Tuning a minibinder against a type III secretion chaperone

The target is a type III secretion system chaperone from Pseudomonadota. Chaperones of this kind hold bacterial proteins ready for export.

Target sequence: MQMSGQLFLTELARLLGAPQAEDSAVLYLTLAGDVQVTVSLETSGVESVLLYAELGGVPSGDAFLQDIGRANFLGAGTEGAVLALRPDDPVACLFRHVPTGVHCPDDCLPILKTFCEVATNWQQRIRTY

Starting binder, 63 residues: GIKPVSELPIKEAKKFIKRLRKAGLSDIQTKWVILASPSEEAMVELANKLLKRQGLPSIKAEN

Structure prediction before any mutation:
């Protein structure tokens, strides 16, 4: 439960070379290409870590909304992450849950790499509308 | 490379969650504020924007 998720995130921080992470609930990371990713311990429901990135301001019109709807179909355009809109402001984001019961921290390295690639691609795409 | 910006310890995260919820933010707003804010100052600033939209009193940053 809480201790398992804490150990998971602590080991993940160590694998990422984060300095002096002792009892972290949230890691704020910058990855190659200036992608900023938040990794947060999720303690309600299924124990997991949440990956989160902001993509940019929601473009006007319907085209972007339709595109993210299609990209989210079965995760086909997101490599298992979810494209979403923040509820009270016009910002698009990407998130993914990584259950700690079926993954080890080492599994998160390729997952995080893929997540950042998807986030980078959508950060670029969002600007083209 | 990975370049860490900062971290939020578990004890501090619990304090912030409790504080934000007590001020009137929903569960989802509290989660969002923490996800989007890599410092306490950023966290308080975003929380206060949301509180103002709801007509609720602002909170103050702590060191």
């Amino acid at each position: 439960m809480q201790m398992s998720g804490q150990l998971f995130l602590t080991e993940l921080a160590r694998l990422l070379g984060a300095p002096q992470a002792e009892d972290s609930a949230v890691l704020y990371l910058t990855l190659a290409g200036d992608v900023q990713v938040t990794v947060s311990l999720e303690t309600s429901g299924v124990e997991s870590v949440l990956l989160y990135a902001e993509l940019g301001g929601v473009p006007s019109g319907d085209a972007f909304l339709q595109d993210i709807g299609r990209a989210n179909f079965l995760g086909a355009g997101t490599e298992g992450a979810v494209l979403a809109l923040r509820p009270d402001d016009p910002v698009a984001c990407l998130f993914r849950h990584v259950p700690t019961g079926v993954h080890c921290p080492d599994d998160c390295l390729p997952i995080l790499k893929t997540f950042c690639e998807v986030a980078t691609n959508w950060q670029q795409r969002i600007r083209t509308y | 490379g990975i370049k860490p910006v900062s971290e939020l310890p578990i004890k501090e995260a619990k304090k912030f969650i409790k504080r934000l919820r007590k001020a009137g933010l929903s569960d989802i707003q509290t989660k969002w504020v923490i996800l989007a804010s890599p410092s306490e100052e950023a966290m308080v600033e975003l929380a206060n924007k949301l509180l103002k939209r709801q007509g609720l009193p602002s909170i103050k940053a702590e060191n």

The site has two main parts. The binder's first strand pairs with a target strand running from Ala25 to Leu31, while its second helix lies across the target's sheet, near Thr38, Leu50 and Tyr52, and reaches the loop around Asp88.

Every structure and every effect on binding described here is computed, not measured in an experiment. Each variant is built from and compared with the best design so far, called the incumbent.

1. Problem: In the binder's first strand, Pro4 rests against the target's Ala18 and Leu29. What does swapping Pro4 to Val do? Solution: It is predicted to strengthen binding greatly, and the variant becomes the incumbent. Val4 keeps those contacts and adds the target's Ala13 and Leu16. Valine suits a strand better than proline, and its branched side chain probably fills this hydrophobic patch more fully.

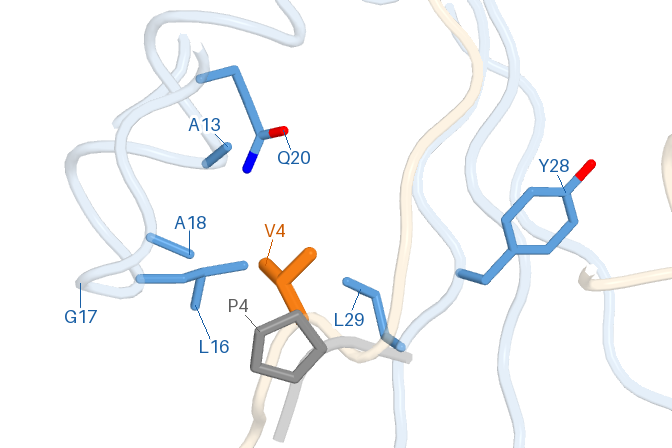
Pro4 to Val near the target's Ala13, Leu16, Ala18 and Leu29, with the old side chain gray, the new one orange and target residues blue. Only one of the repeated predictions is pictured each time, with dashes for its possible hydrogen bonds; the description keeps to bonds found in a majority of the models.

2. Problem: Binder Val5 makes a backbone hydrogen bond with the target's Tyr28 and leans on Thr30. How does Val5 to Ile fare? Solution: The swap is predicted to be harmless but no gain, so the incumbent stays. Ile5 keeps the bond and touches the target's Tyr28, Leu29 and Thr30. Both residues favor strands, and the extra surface seems to add little.

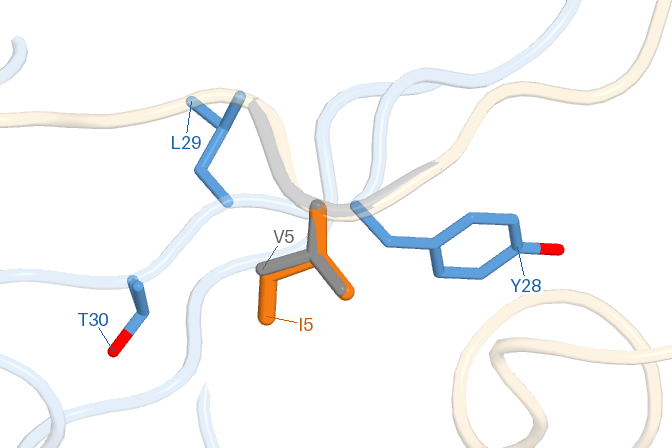
Val5 to Ile beside the target's Tyr28, Leu29 and Thr30.

3. Problem: Binder Lys3 pairs with the target's Thr30, backbone to backbone. What happens when Lys3 to Glu reverses its charge? Solution: Predicted binding hardly moves, and Lys3 stays. Glu3 makes the same hydrogen bond, which suggests that the main chain does the work here.

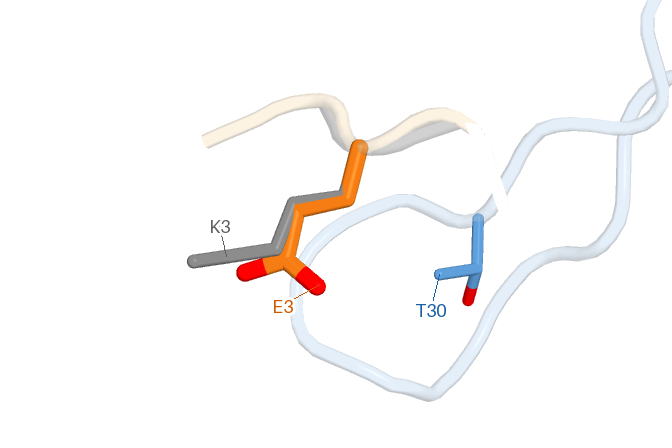
Lys3 to Glu next to the target's Thr30.

4. Problem: Binder Val5 bonds to the backbone of the target's Tyr28 and touches Thr30, while Pro38, in a binder loop, lies against Tyr28. What comes of Val5 to Trp together with Pro38 to Phe? Solution: The pair comes out far behind in the prediction and is dropped. Trp5 keeps the backbone bond but loses Thr30, and Phe38 touches the target's Tyr28 and Gln36. Two large rings may crowd the area around Tyr28, though neither swap can be blamed individually.

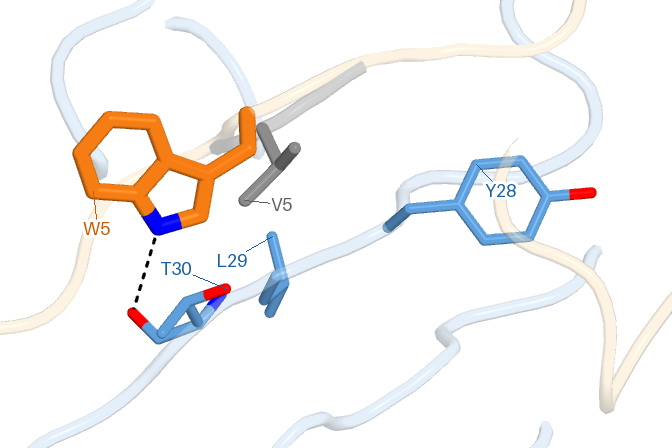
Val5 to Trp, one of the two swaps, with the target's Tyr28, Leu29 and Thr30.

5. Problem: Binder Val4 sits among the target's Ala13, Leu16, Ala18 and Leu29. What is the effect of Val4 to Lys? Solution: This is predicted to weaken binding, so valine stays. Lys4 leaves the patch and bonds to the backbone of the target's Thr30. Binder Val5 loses its bond to Tyr28, and binder Lys3 gains a salt bridge with the target's Asp34. The strand appears to slip out of register, perhaps to avoid burying a charge.

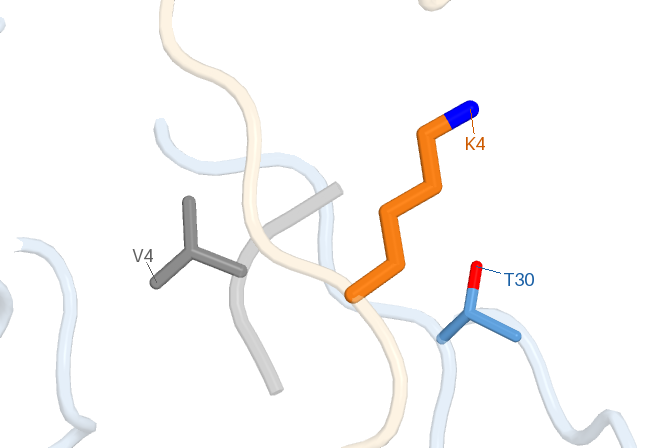
Val4 to Lys near the target's Thr30, with the old binder laid onto the new pose.

6. Problem: At the binder's tip, Gly1 only grazes the target's Thr30, Leu31 and Ala32. How does the prediction respond to Gly1 to Trp? Solution: The swap is expected to hurt a great deal and is not kept. Trp1 gains a backbone hydrogen bond with the target's Ala32, but binder Ile2, Val4 and Leu35 lose contact with the target's Leu29, Ala13 and Thr38, respectively. The bulky ring may disturb how the binder sits.

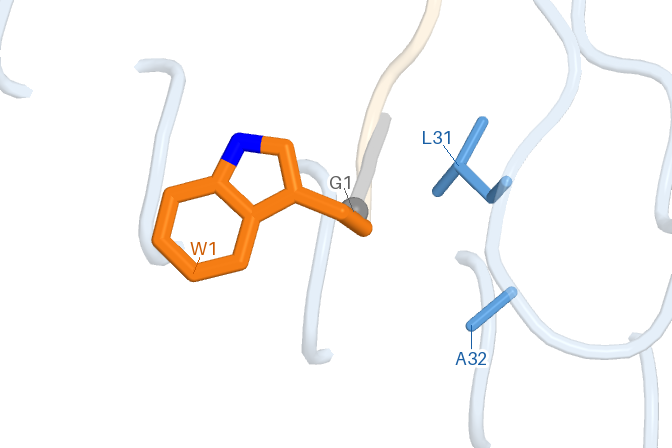
Gly1 to Trp beside the target's Leu31 and Ala32.

7. Problem: Binder Pro9, at the end of the first strand, lies against the target's Glu22. What does Pro9 to Thr bring? Solution: It is predicted to be helpful, giving a new incumbent. Thr9 itself only brushes the target's Asp23, Ser24 and Ala25, while farther away binder Gln29 settles against the target's Asp88 and binder Trp32 gains a hydrogen bond to it. Replacing a rigid proline may let the binder adjust, but the local contacts do not explain the gain.

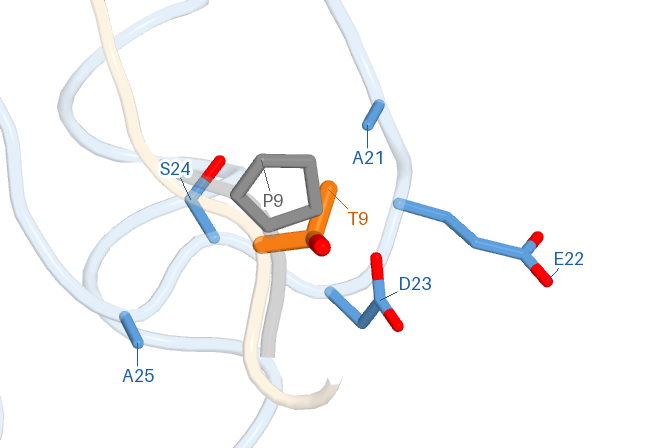
Pro9 to Thr along the target's Ala21 to Ala25.

8. Problem: In the binder's second helix, Ala36 is in faint contact with the target's Tyr52, Glu54 and Arg86. Where does Ala36 to Met leave the design? Solution: It comes out behind in the prediction, and alanine stays. Met36 presses against the target's Tyr52 and Glu54, but binder Trp32 loses the target's Pro87 and binder Leu50 loses Asp88. The longer side chain plausibly props the binder away from that loop.

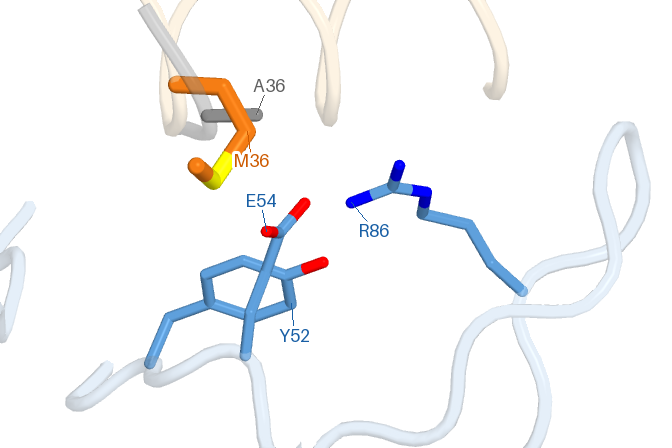
Ala36 to Met facing the target's Tyr52, Glu54 and Arg86.

9. Problem: Binder Gly1 skims the target's Thr30 to Ala32, and binder Ala13, in the first helix, just reaches the target's Ala25. What follows from Gly1 to Ser plus Ala13 to Arg? Solution: Together they are predicted to strengthen binding, and both enter the incumbent. Ser1 makes a backbone hydrogen bond with the target's Ala32. Arg13 lies along the target's Ala25 and hydrogen bonds to Ser40 and the backbone of Leu41. Arginine's reach and polar tip seem well suited to that spot, but the credit cannot be divided between the swaps.

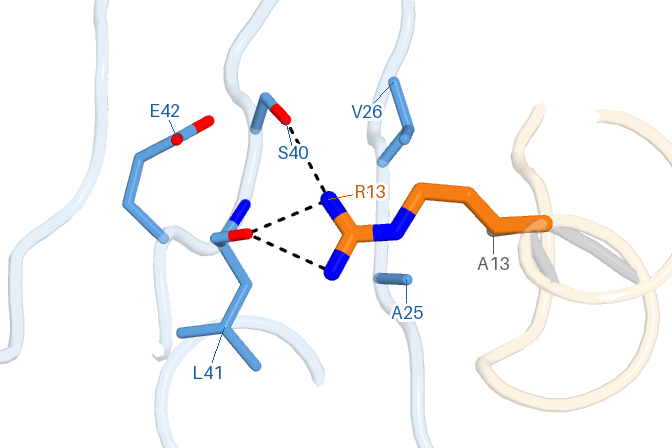
Ala13 to Arg, one of the two swaps, with the target's Ala25, Ser40, Leu41 and Glu42.

10. Problem: Binder Ser1 bonds to the backbone of the target's Ala32, and binder Glu7 rests on the target's Leu27. Do Ser1 to Asn and Glu7 to Leu change anything? Solution: The prediction is about level, so neither is carried forward. Asn1 keeps the backbone bond and Leu7 still meets Leu27. Glutamate's carbon stem may already supply what that leucine needs.

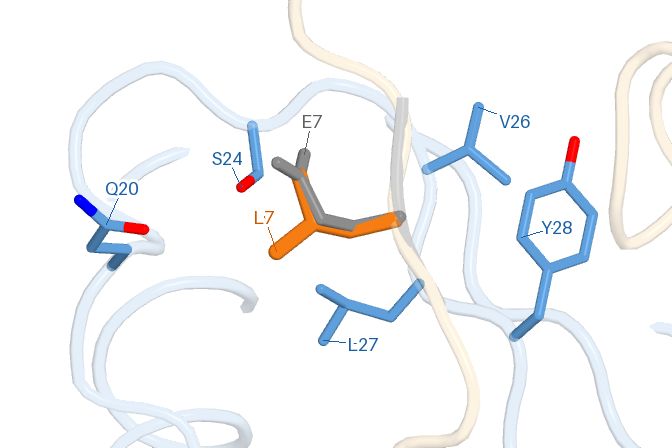
Glu7 to Leu, one of the two swaps, near the target's Ser24, Val26, Leu27 and Tyr28.

11. Problem: Binder Ala36 lightly meets the target's Tyr52, Glu54 and Arg86. What about Ala36 to Ile? Solution: Binding is predicted to weaken sharply, and the incumbent stands. Ile36 contacts the target's Tyr52, while binder Leu8 loses its contact with Tyr28. Along with the methionine result, this suggests there is little room here. Isoleucine may do more harm because it branches close to the helix backbone.

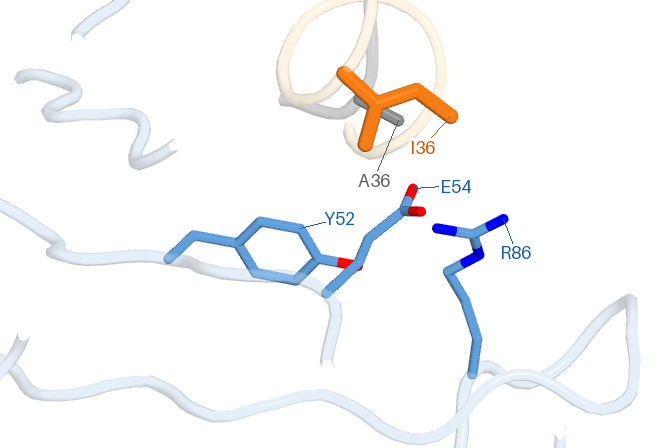
Ala36 to Ile facing the target's Tyr52, Glu54 and Arg86.

12. Problem: Binder Leu35 nestles against the target's Leu50 and Tyr52, and its backbone hydrogen bonds to Thr38. How does Leu35 to Trp do? Solution: It is predicted to be very harmful and is discarded. Trp35 holds on to the target's Leu50 alone, and binder Gln29 and Leu50 no longer lie against the target's Asp88. The ring is probably too large for the space that leucine occupies.

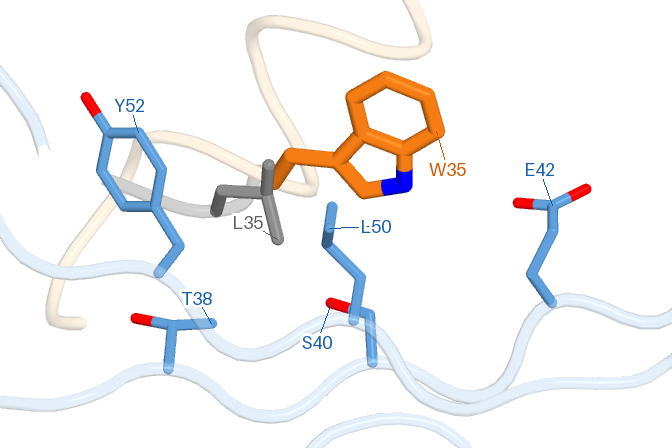
Leu35 to Trp among the target's Thr38, Ser40, Leu50 and Tyr52.

13. Problem: Binder Val4 touches the target's Leu16, Ala18 and Leu29, and binder Arg13 engages the target's Ala25, Ser40 and Leu41. What if Val4 to Pro and Arg13 to Ala restore the starting residues? Solution: The variant falls far behind in the prediction, so Val4 and Arg13 remain. Pro4 misses the target's Ala18, binder Ala13 makes none of arginine's hydrogen bonds, and binder Trp32 lets go of the target's Asp88. The first variant already favored valine over proline, so this result does not reveal arginine's own share.

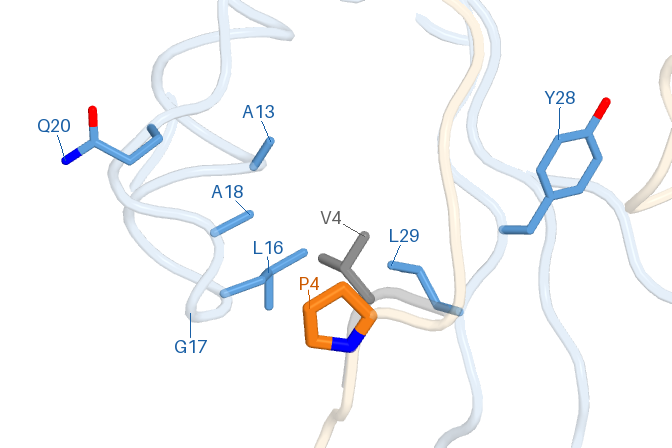
Val4 to Pro, one of the two swaps, near the target's Leu16, Ala18 and Leu29.

14. Problem: Binder Lys3 shares a backbone hydrogen bond with the target's Thr30. Does Lys3 to Arg make a difference? Solution: No real difference is predicted, and lysine stays. Arg3 keeps the bond and also leans on Thr30. With lysine, glutamate and arginine all about equal, charge seems unimportant at this position.

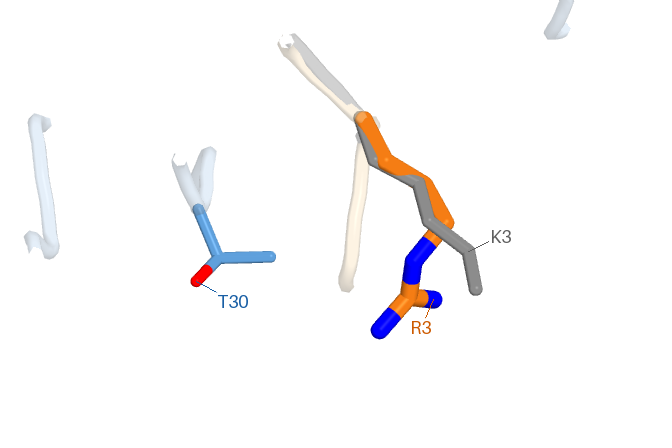
Lys3 to Arg next to the target's Thr30.

15. Problem: Binder Leu35 contacts the target's Leu50 and Tyr52 and bonds through its backbone to Thr38. What is the result of Leu35 to Ala? Solution: The swap is expected to hurt badly and is set aside. The prediction cannot place this binder reliably, so no new contacts can be described. A lone methyl group probably leaves too much of the hydrophobic surface uncovered.

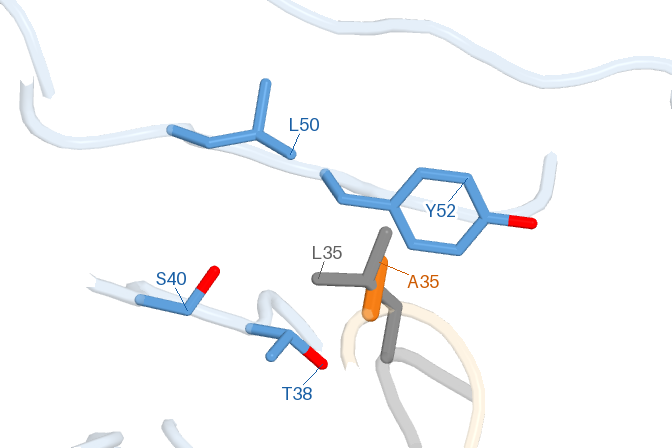
Leu35 to Ala, shown with the target's Thr38, Ser40, Leu50 and Tyr52.

16. Problem: From the binder's third helix, Arg53 hydrogen bonds to the backbone of the target's Asp88. How does Arg53 to Gln compare? Solution: It is predicted to be harmless, with no benefit either, and Arg53 stays. The shorter Gln53 scarcely reaches Asp88. The lost bond apparently contributes little, perhaps because water can replace it.

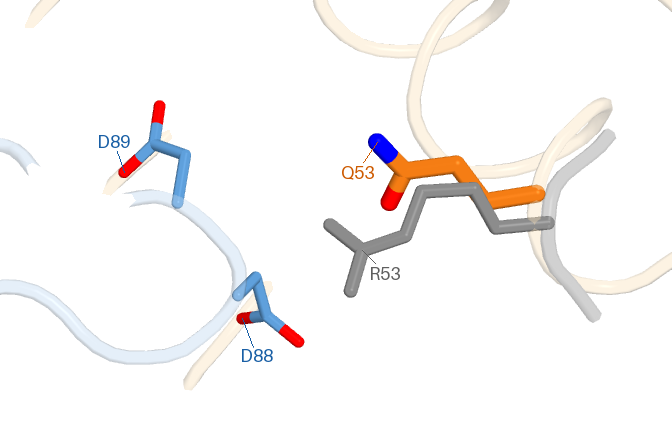
Arg53 to Gln near the target's Asp88 and Asp89.

17. Problem: Binder Ser6 pairs with the backbone of the target's Tyr28. What does removing its hydroxyl, Ser6 to Ala, do? Solution: Predicted binding is much the same, leaving the incumbent in place. Ala6 keeps the pairing, and both it and binder Val5 now touch Tyr28, while binder Trp32 sits less snugly on the target's Asp88. The hydroxyl appears dispensable.

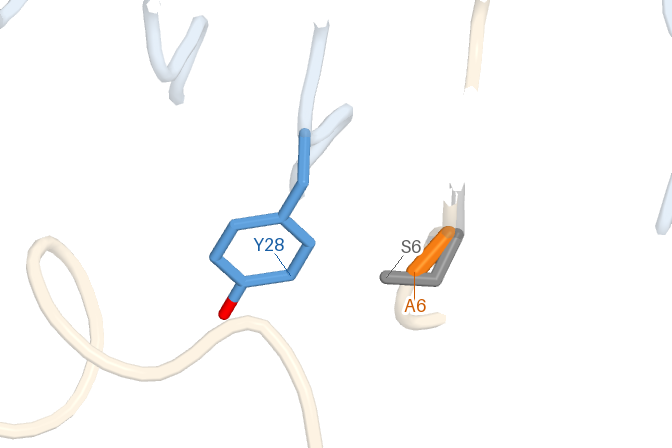
Ser6 to Ala beside the target's Tyr28.

18. Problem: Binder Thr9 brushes the target's Glu22 to Ala25, and binder Trp32 covers the target's Arg86, Pro87 and Asp88, with a hydrogen bond to Asp88. What happens with Thr9 to Leu and Trp32 to Glu? Solution: The pair is predicted to weaken binding severely, and neither is kept. No trustworthy bound arrangement emerges. Losing a broad ring and putting a negative charge beside Asp88 is a plausible cause, but Leu9 could also contribute.

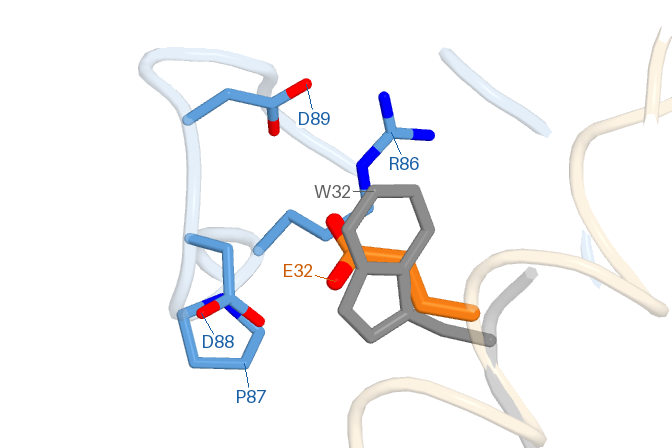
Trp32 to Glu, one of the two swaps, near the target's Arg86 to Asp89, with the variant laid onto the earlier design's pose.

19. Problem: Binder Leu35 lies on the target's Leu50 and Tyr52, with its backbone bonded to Thr38. How does Leu35 to Gln, similar in size but polar, turn out? Solution: It ends up far behind in the prediction, and leucine stays. Gln35 keeps the target's Thr38 and Leu50 and gains a hydrogen bond to Ser40, but loses Tyr52. Binder Arg13 loses its own bond to Ser40, and binder Trp32 its bond to Asp88. Taken with tryptophan and alanine, this suggests the site needs both leucine's size and its hydrophobicity.

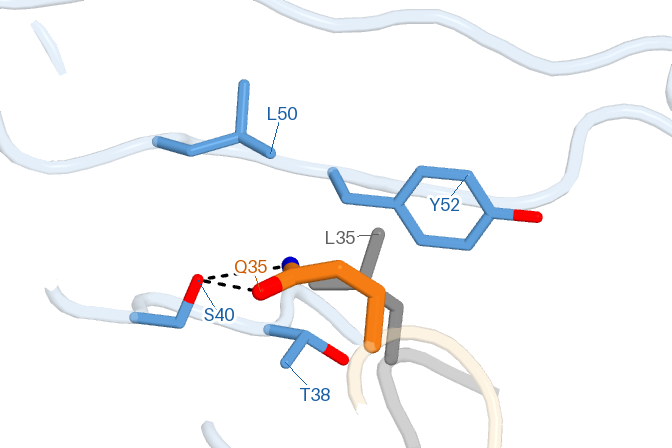
Leu35 to Gln among the target's Thr38, Ser40, Leu50 and Tyr52.

The best design overall is variant 9, which carries Gly1 to Ser, Pro4 to Val, Pro9 to Thr and Ala13 to Arg. It is predicted to bind far more strongly than the starting binder, and its interface is modelled with confidence.

Final sequence: SIKVVSELTIKERKKFIKRLRKAGLSDIQTKWVILASPSEEAMVELANKLLKRQGLPSIKAEN

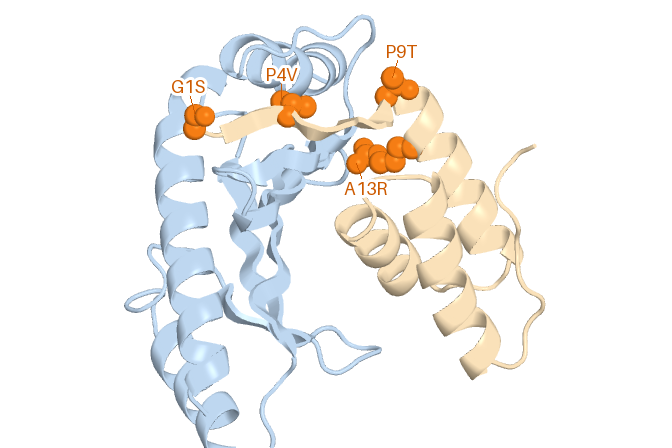
The final complex, with the target pale blue, the binder pale orange and the side chains that differ from the start as orange spheres.

What does this target want from a binder? The predictions favor a strand whose backbone pairs with the target's Ala25, Val26, Tyr28, Thr30 and Ala32. Binder position 4 does best with a compact hydrophobic residue, valine, facing the target's Leu16, Ala18 and Leu29, and worse with proline or lysine. Positions 3, 5, 6 and 7 tolerate some variety, and threonine is preferred to proline at 9. Serine at 1 and arginine at 13 are favored as a pair, with the arginine reaching the target's Ser40 and Leu41.

On the binder's second helix, the predictions favor leucine at 35 against the target's Leu50 and Tyr52, and a small alanine at 36. Tryptophan at 32 is worth keeping over the target's Arg86 to Asp88, although it is never changed alone. They argue against tryptophan at 1, added bulk at 36, large rings at 5 and 38 together, and a larger, smaller or polar replacement for Leu35.